Engineer: How does a small protein hold on to a surface where exposed aromatic and aliphatic side chains lie among charged ones? It has to cover the greasy part while leaving the charges with partners or water. The target is UMP-CMP kinase 2, mitochondrial-like, from Macrosteles quadrilineatus, possibly just one domain of it.

Target sequence: MVSILQVWQDATVQFPNAKVMRSLFINKCFSSPTVWDNRFADRNRQPFINIESNSPKTRDKVAKALAARIKGQFVENPPKCLLPAWYIYRSPQHELHRVYYALGLYGMSHAVKVHWVKRPVVMTGYWFDRTTTTLADLFEDSPLPPEASSVYMFPKDLMKPDLTIFLDMGELAVEELEDPNISDEKPAGWVSRYTNIFRTFPTQLKIQSYTWSGESAENVTESLLQMIQSQLGRSLEQLTEIK

The starting minibinder, 94 residues long: SVFDYDDEEEKKYVKPIMKEMDKIMNKVFKKLEELKKDPELRKKMIKELEKFRDEAIKIVKELAKEGKISDENAEKLLIIIKGLVLILIALKNQ

Here is the predicted structure of the unmutated complex.
């Protein structure tokens, strides 16, 4: 989404009603110093792991459990630095809703740099989720941008995860999000669009997929923990080592 | 969703606080143009929000102490409650 990148560059300047989020971003999201420099080669830091799902509820439950298992830091969107303004921008109908969560990506990216010198970071609601959500919302009745479009390219100014896992929850995701009894339900077919869009990202981004087969959240968590160890070439002992 | 509550008991305590925030913020938005133009009305509304904030903070801290909401959700709720005054600060910029 080329428009998302442009919105990030213009948001705090062109939208006067964005002043609260701009003030928080400038003053709070970078207040913790990073210790990232040449002394912290990749072997001297812990991994950055991104967990996403078509079921945000299950995603966050599993990601928090994973973070606990590896003594890592859980990070989500909006990051804490932007939470004071959450009530202003939380509605998808607010004109700056998408800008708020896009700005959150930069706060989340900074949080990686702060924490990963000591412990793993497990993150949900990051760039892949925000991009896929936006595309699923905007292209209900029109074709998606072609696979070659820059909207699928990971931005150069965000920290890239060492591992990204997409957890496909199947009908649980439909039940969670397309339930006509909830006030913010997604329209029919939205989960299918979200899932298909997530499969459109370039293969060089090496997004790993996990398909739910009816197992408990605890078993999903254990399976993802094994996948993390295998994909990163690290034992649980190595992941829990505080640097 | 910002709050991670699957437990019906925790949801039971968070929802009423959110509803009270909705009521105050609806009042602010209904009077938005008046609040932009009238510094005395703006000061009165800030005082009302500060009173709500102080009472809500007390309730949230007590619920967390009693184990009725998690420490994580209490922290998030406190941050959001304290942020309500920022809405009126945004009105001052014209």
């Amino acid at each position: 989404m080329v428009s998302i990148l442009q919105v990030w560059q213009d948001a705090t300047v062109q939208f006067p009603n964005a002043k609260v989020m701009r003030s928080l971003f400038i003053n709070k999201c970078f207040s913790s110093p990073t210790v990232w420099d040449n002394r912290f080669a990749d072997r001297n830091r812990q991994p950055f792991i991104n967990i996403e799902s078509n079921s945000p509820k299950t995603r966050d439950k599993v990601a928090k459990a994973l973070a606990a298992r590896i003594k890592g830091q859980f990070v989500e969107n909006p990051p804490k630095c932007l939470l004071p303004a959450w009530y202003i921008y939380r509605s998808p109908q607010h004109e700056l809703h998408r800008v708020y969560y896009a700005l959150g990506l930069y706060g989340m990216s900074h949080a990686v740099k702060v924490h990963w010198v000591k412990r793993p970071v497990v993150m949900t609601g990051y760039w892949f989720d925000r991009t896929t959500t936006t595309l699923a919302d905007l292209f209900e009745d029109s074709p998606l941008p072609p696979e070659a479009s820059s909207v699928y390219m990971f931005p150069k100014d965000l920290m890239k995860p060492d591992l990204t896992i997409f957890l496909d929850m199947g009908e649980l995701a439909v039940e969670e999000l397309e339930d006509p009894n909830i006030s913010d339900e997604k329209p029919a077919g939205w989960v299918s669009r979200y899932t298909n869009i997530f499969r459109t990202f370039p293969t060089q981004l090496k997004i790993q997929s996990y398909t739910w087969s009816g197992e408990s959240a605890e078993n999903v968590t254990e399976s993802l923990l094994q996948m993390i160890q295998s994909q990163l070439g690290r034992s649980l002992e190595q992941l829990t080592e505080i640097k | 969703s910002v709050f991670d509550y699957d437990d019906e008991e925790e949801k039971k305590y968070v929802k009423p606080i959110m509803k009270e925030m909705d009521k105050i913020m609806n009042k602010v938005f209904k009077k938005l143009e008046e609040l932009k133009k009238d510094p005395e009305l703006r000061k009165k509304m800030i005082k009302e929000l500060e009173k709500f904030r102080d009472e809500a903070i007390k309730i949230v801290k007590e619920l967390a102490k009693e184990g009725k909401i998690s420490d994580e959700n209490a922290e998030k709720l406190l941050i959001i409650i304290k942020g309500l005054v920022l809405i009126l600060i945004a009105l001052k910029n014209q």

Analyst: All structures and binding changes here are a computational model's predictions, not observations. The binder's first and third helices meet a nonpolar patch formed by target Leu83, Pro84, Trp86, Tyr87 and Ile88, and its N-terminal loop lies alongside. Target Lys64, Glu76, Lys80 and Arg90 supply charges around the rim.

Engineer: Each variant is made from the running best and compared with it, and substitutions always refer to the binder. What does p.Ile87Val do?

Analyst: It is predicted to be neutral, so the starting design stays. In the third helix, valine rests against target Ile88 as isoleucine does, suggesting that the extra carbon is dispensable.

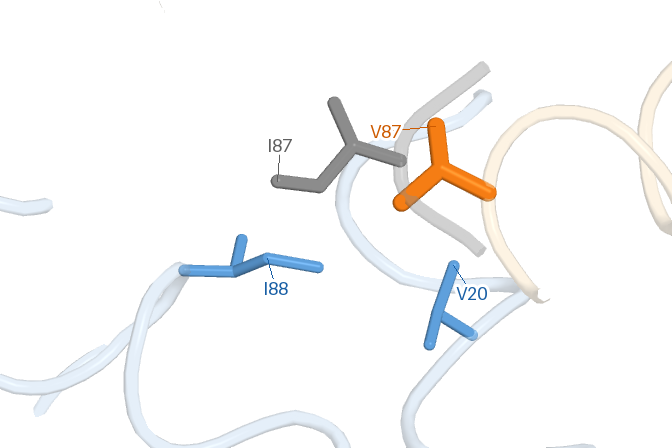
The p.Ile87Val site near target Val20 and Ile88, with the old side chain gray, the new one orange and target residues blue. These views use one predicted model apiece and draw its polar contacts as dashes; a bond that most other predictions lack is treated as absent in the text.

Engineer: And p.Met21Gly, in the first helix?

Analyst: Predicted affinity is lower, and methionine stays. It lies against target Tyr87, which glycine hardly reaches. Removing the side chain probably uncovers part of the ring, and glycine may also loosen the helix.

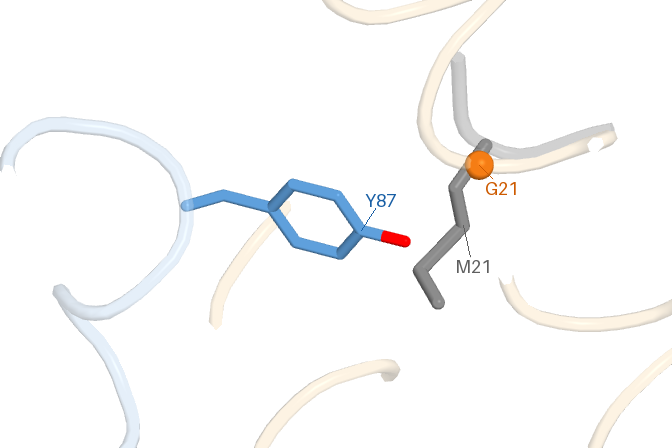
The p.Met21Gly substitution beside target Tyr87.

Engineer: What about p.Asp4Asn + p.Met18Trp + p.Glu75Trp?

Analyst: The set is predicted to be harmful and is dropped. Originally, binder Asp4 and Glu75 form salt bridges with target Lys64 and Lys80, while binder Met18 contacts target Trp86 and Tyr87. The variant has no reliable placement, so its contacts are unknown. Lost charges or bulky tryptophans could be responsible.

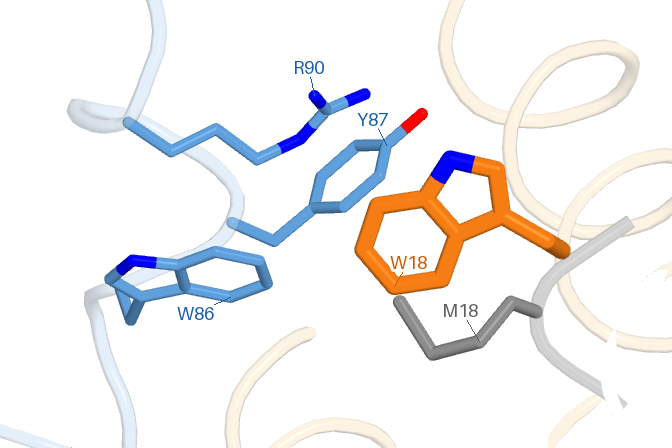
The p.Met18Trp substitution with target Trp86, Tyr87 and Arg90.

Engineer: How does p.Lys76Ile + p.Ile79Val + p.Ile80Glu fare?

Analyst: It is predicted to be severely damaging and is discarded. In the running best, binder Lys76 pairs with target Glu76, and the two isoleucines cover target Leu83, Pro84, Trp86 and Tyr87 between them. No dependable binding arrangement emerges for the variant. Burying a carboxylate there would plausibly be costly, but a salt bridge partner and some bulk disappear too.

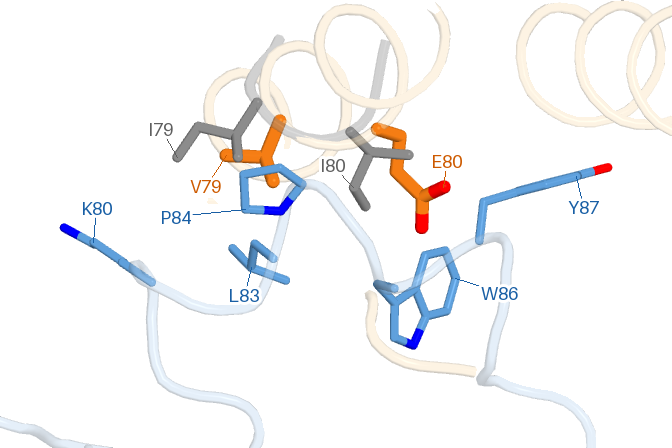
The p.Ile79Val + p.Ile80Glu substitutions, overlaid on the earlier design's pose, with target Lys80, Leu83, Pro84, Trp86 and Tyr87.

Engineer: What happens with p.Phe3Ile, in the N-terminal loop?

Analyst: It is predicted to be beneficial and becomes the running best. Phenylalanine leans on target Trp86, whereas isoleucine has no persistent target contact, and binder Val2 also loses touch with target Leu83. The contacts don't explain the gain.

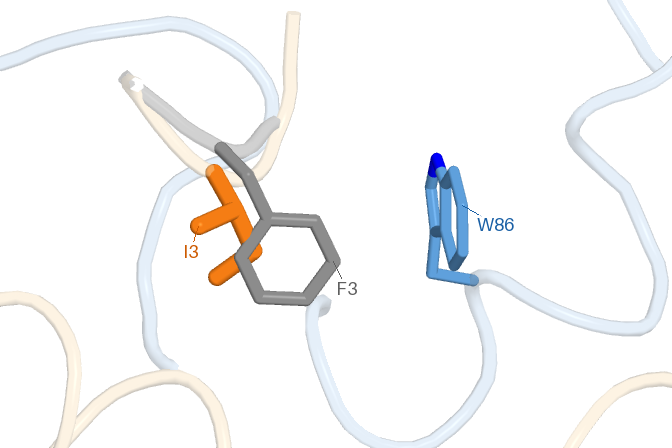
The p.Phe3Ile substitution near target Trp86.

Engineer: And p.Asp22Lys + p.Lys76Arg + p.Gly83Ile?

Analyst: Predicted affinity is much lower, so none is kept. Binder Asp22 normally hydrogen-bonds to target Tyr87 and pairs with Arg90, binder Lys76 pairs with target Glu76, and binder Gly83 grazes target Pro84. The variant's position on the target is uncertain. Charge reversal or crowding at the former glycine could contribute, though the effects can't be separated.

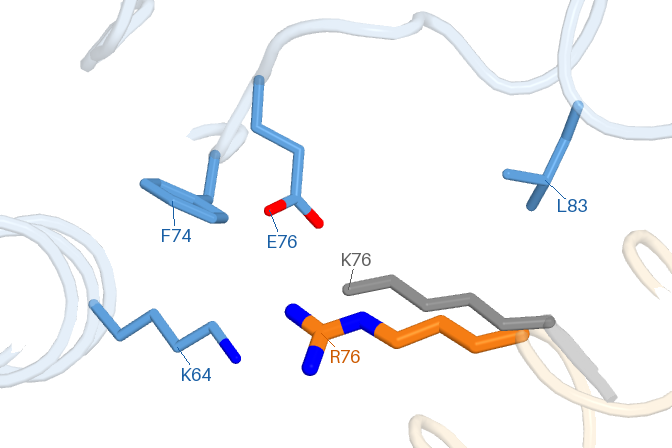
The p.Lys76Arg substitution, overlaid on the earlier design's pose, with target Lys64, Phe74, Glu76 and Leu83.

Engineer: What does p.Asn93Tyr do at the end of the third helix?

Analyst: It is predicted to be harmless but is not adopted. A backbone hydrogen bond to target Lys19 gives way to a glancing contact. Elsewhere, binder Glu72 loses its salt bridge to target Lys64, and binder Asp4 approaches the like charge of target Asp60. These peripheral changes appear to matter little overall.

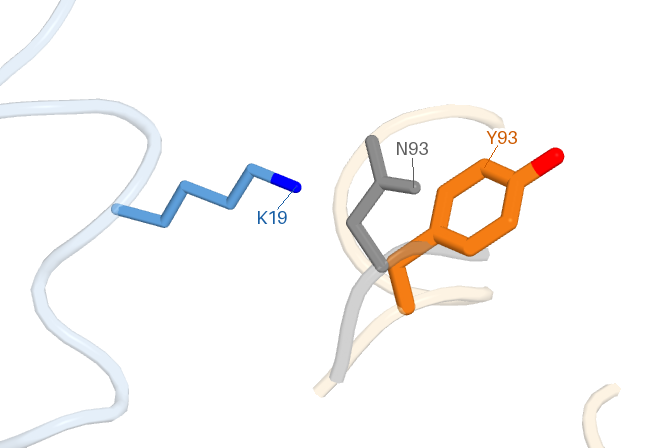
The p.Asn93Tyr substitution beside target Lys19.

Engineer: How about p.Ile3Phe + p.Lys31Tyr + p.Ile79Met?

Analyst: Together they are predicted to be deleterious and are set aside. Binder positions 3 and 31 make no lasting target contact before or after. Methionine at 79 keeps target Lys80 and Pro84 but loses Leu83. That gap may matter, but the variant also undoes the favorable change at 3.

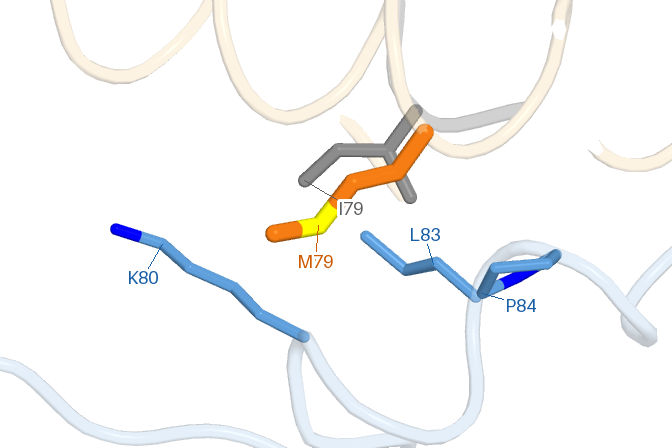
The p.Ile79Met substitution with target Lys80, Leu83 and Pro84.

Engineer: What is the effect of p.Met21Val?

Analyst: It is predicted to be tolerated, without displacing the running best. Valine still meets target Tyr87. Nearby packing shifts both ways: binder Val2 gains target Leu83, for example, while binder Met18 loses target Trp86. Alongside the glycine result, this suggests that a modest nonpolar side chain suffices here.

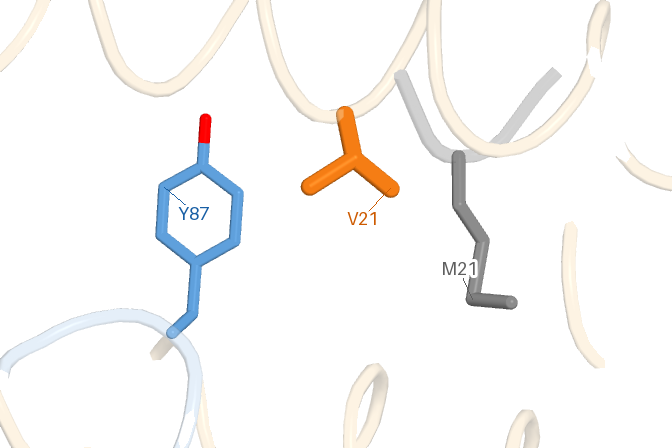
The p.Met21Val substitution beside target Tyr87.

Engineer: And p.Ile80Ala?

Analyst: It is predicted to be harmful, so isoleucine remains. Alanine only brushes target Leu83 and Tyr87, which isoleucine sits firmly against. Binder Asp22 and Met25 also lose their interactions with that tyrosine. New contacts elsewhere, including binder Phe29 with target Ile88, apparently cannot offset a hollow in the middle of the interface.

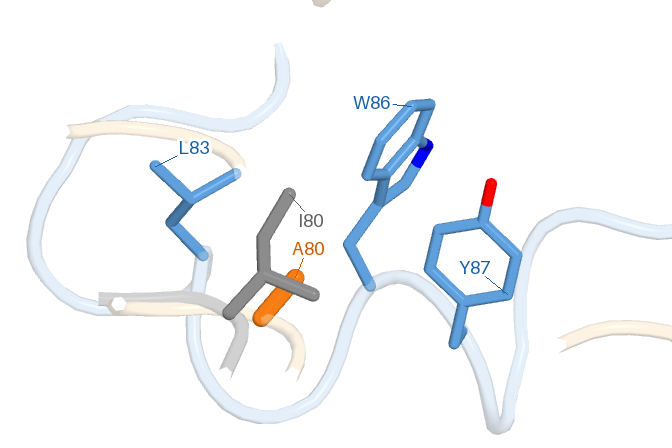
The p.Ile80Ala substitution with target Leu83, Trp86 and Tyr87.

Engineer: Back in the loop, what does p.Asp4His do?

Analyst: Predicted affinity is higher, making this the running best. Aspartate forms a salt bridge with target Lys64. Histidine instead rests against target Asp60 and Phe74, hydrogen-bonds to Glu76 and makes a backbone hydrogen bond with Lys64. Binder Asp6 now pairs with that lysine, while binder Glu72 lets go of it. A ring that can both pack and donate a hydrogen bond probably suits this partly acidic spot better than another carboxylate.

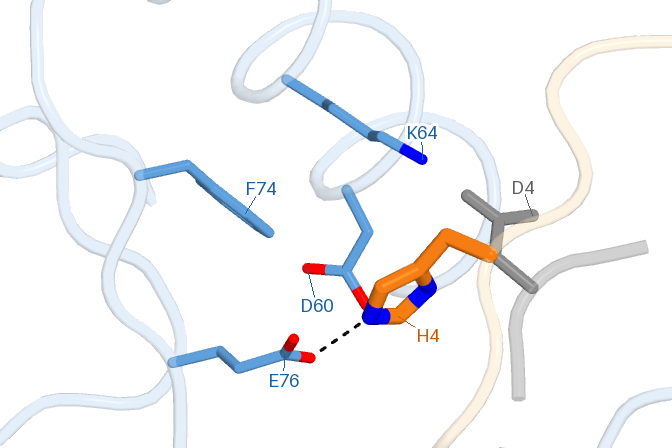
The p.Asp4His substitution with target Asp60, Lys64, Phe74 and Glu76.

Engineer: What about p.Ser1Val + p.Glu72Asp + p.Ile79Leu?

Analyst: The combination is predicted to be advantageous, and all three carry forward. Binder Glu72 sits near the like charge of target Glu76, whereas the shorter aspartate pairs with target Lys80. Leucine at 79 keeps target Lys80, Leu83 and Pro84, binder Lys76 gains packing against target Lys80, and position 1 has no stable contact either way. Trading repulsion for attraction is a plausible explanation, but no substitution is isolated.

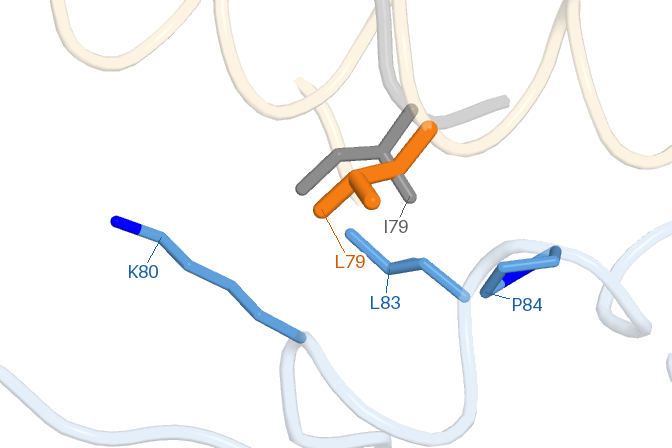
The p.Ile79Leu substitution with target Lys80, Leu83 and Pro84.

Engineer: How does p.Asp22Glu + p.Leu86Phe + p.Ile87Val do?

Analyst: It is predicted to be damaging and goes no further. Binder Phe86 retains target Val20 and Pro84, and binder Val87 retains target Ile88. Glutamate at 22, however, loses the hydrogen bond to target Tyr87 and the salt bridge to Arg90. Its extra length may spoil the geometry, although the other substitutions could contribute.

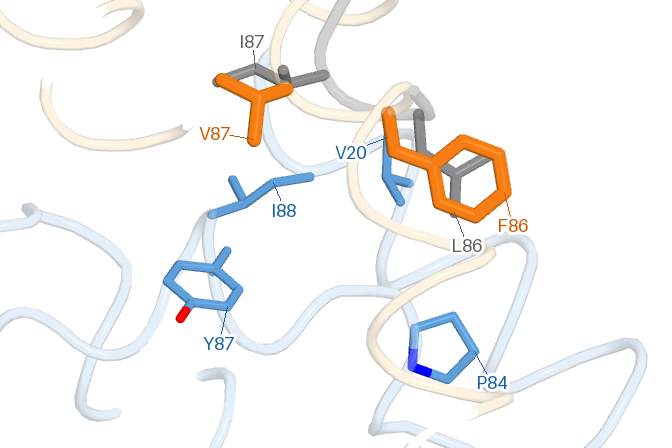
The p.Leu86Phe + p.Ile87Val substitutions with target Val20, Pro84, Tyr87 and Ile88.

Engineer: And p.Asp22Lys by itself?

Analyst: Predicted affinity is lower, so aspartate stays. Lysine makes only faint contact with target Tyr87, losing the hydrogen bond, and cannot pair with the positive target Arg90. This supports the inference that a well-placed carboxylate matters here.

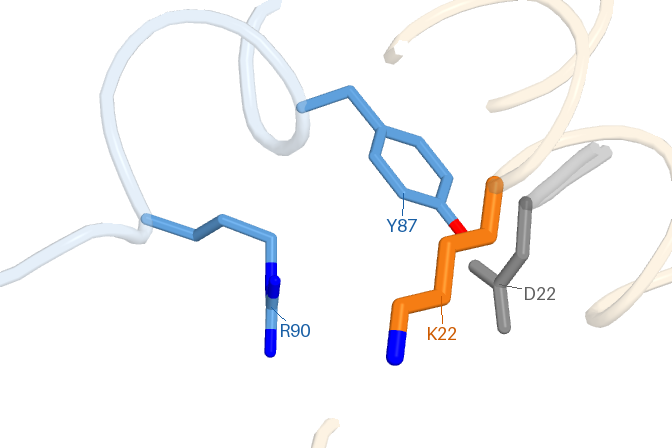
The p.Asp22Lys substitution with target Tyr87 and Arg90.

Engineer: What does p.Leu84Met change?

Analyst: It is predicted to be neutral, and leucine is retained. Both side chains lie against target Tyr87, so similar nonpolar bulk seems to serve about equally well.

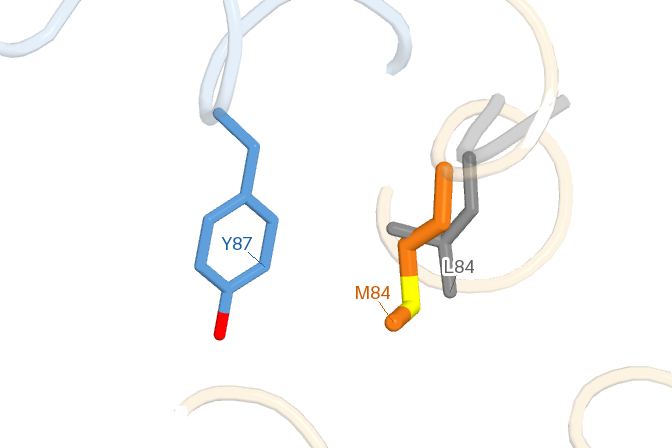
The p.Leu84Met substitution beside target Tyr87.

Engineer: And p.Val2Tyr?

Analyst: This one is predicted to be deleterious and is not kept. Valine tucks against target Pro78, Leu83 and Trp86, while tyrosine leaves them for target Ile182. Binder Asp72 also ends up near the like charge of target Glu76. The ring is probably too large for valine's niche.

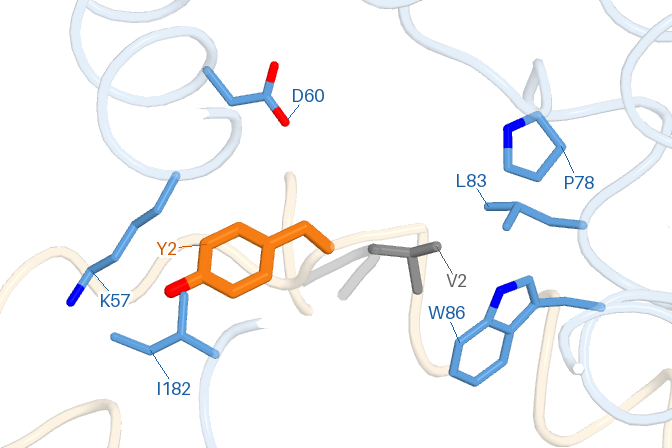
The p.Val2Tyr substitution with target Lys57, Asp60, Pro78, Leu83, Trp86 and Ile182.

Engineer: What about p.Ile80Leu?

Analyst: Predicted affinity is lower, and isoleucine stays. Leucine reaches the same target residues, Leu83, Trp86 and Tyr87, but binder Met18 loses its contact with target Trp86. The two side chains are isomers, so branching and fit seem to matter as well as size.

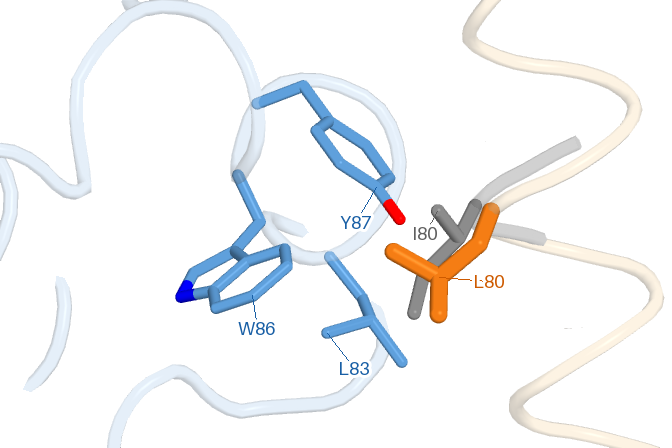
The p.Ile80Leu substitution with target Leu83, Trp86 and Tyr87.

Engineer: Which design is best overall?

Analyst: The one carrying p.Ser1Val + p.Phe3Ile + p.Asp4His + p.Glu72Asp + p.Ile79Leu. Its predicted affinity is much higher than the starting design's, and its interface is modelled with confidence.

Final sequence: VVIHYDDEEEKKYVKPIMKEMDKIMNKVFKKLEELKKDPELRKKMIKELEKFRDEAIKIVKELAKEGKISDDNAEKLLLIIKGLVLILIALKNQ

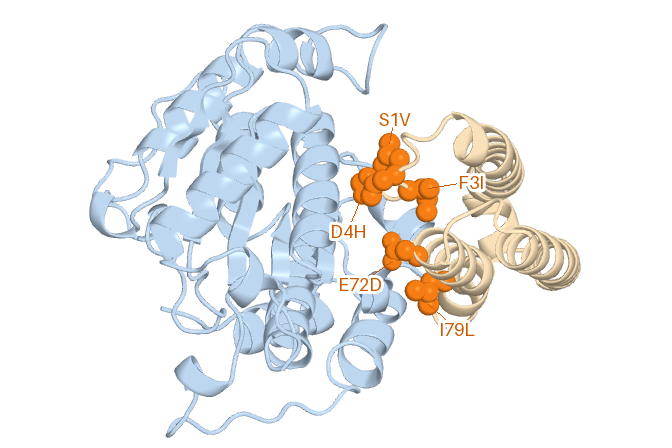
The whole final complex, with the target pale blue, the binder pale orange and side chains that differ from the start as orange spheres.

Engineer: So what does this target want from a binder?

Analyst: The predictions favor close-fitting nonpolar cover over target Leu83, Pro84, Trp86 and Tyr87. On the binder, that means isoleucine at 80, a compact valine at 2, and support from Met18, Met25 and Leu79. There is some latitude at 21, 84 and 87, where valine, methionine and valine, respectively, are predicted to be tolerated. Isoleucine is preferred to phenylalanine at 3, for unclear reasons.

Around the rim, they favor binder Asp22 facing target Tyr87 and Arg90, and binder His4 beside target Asp60 and Glu76. The best design also pairs binder Asp72 and Glu75 with target Lys80, and binder Lys76 with target Glu76, though none of these is tested alone. The predictions argue against stripping the side chain from 21, shrinking or reshaping 80, putting a large ring at 2, or reversing the charge at 22.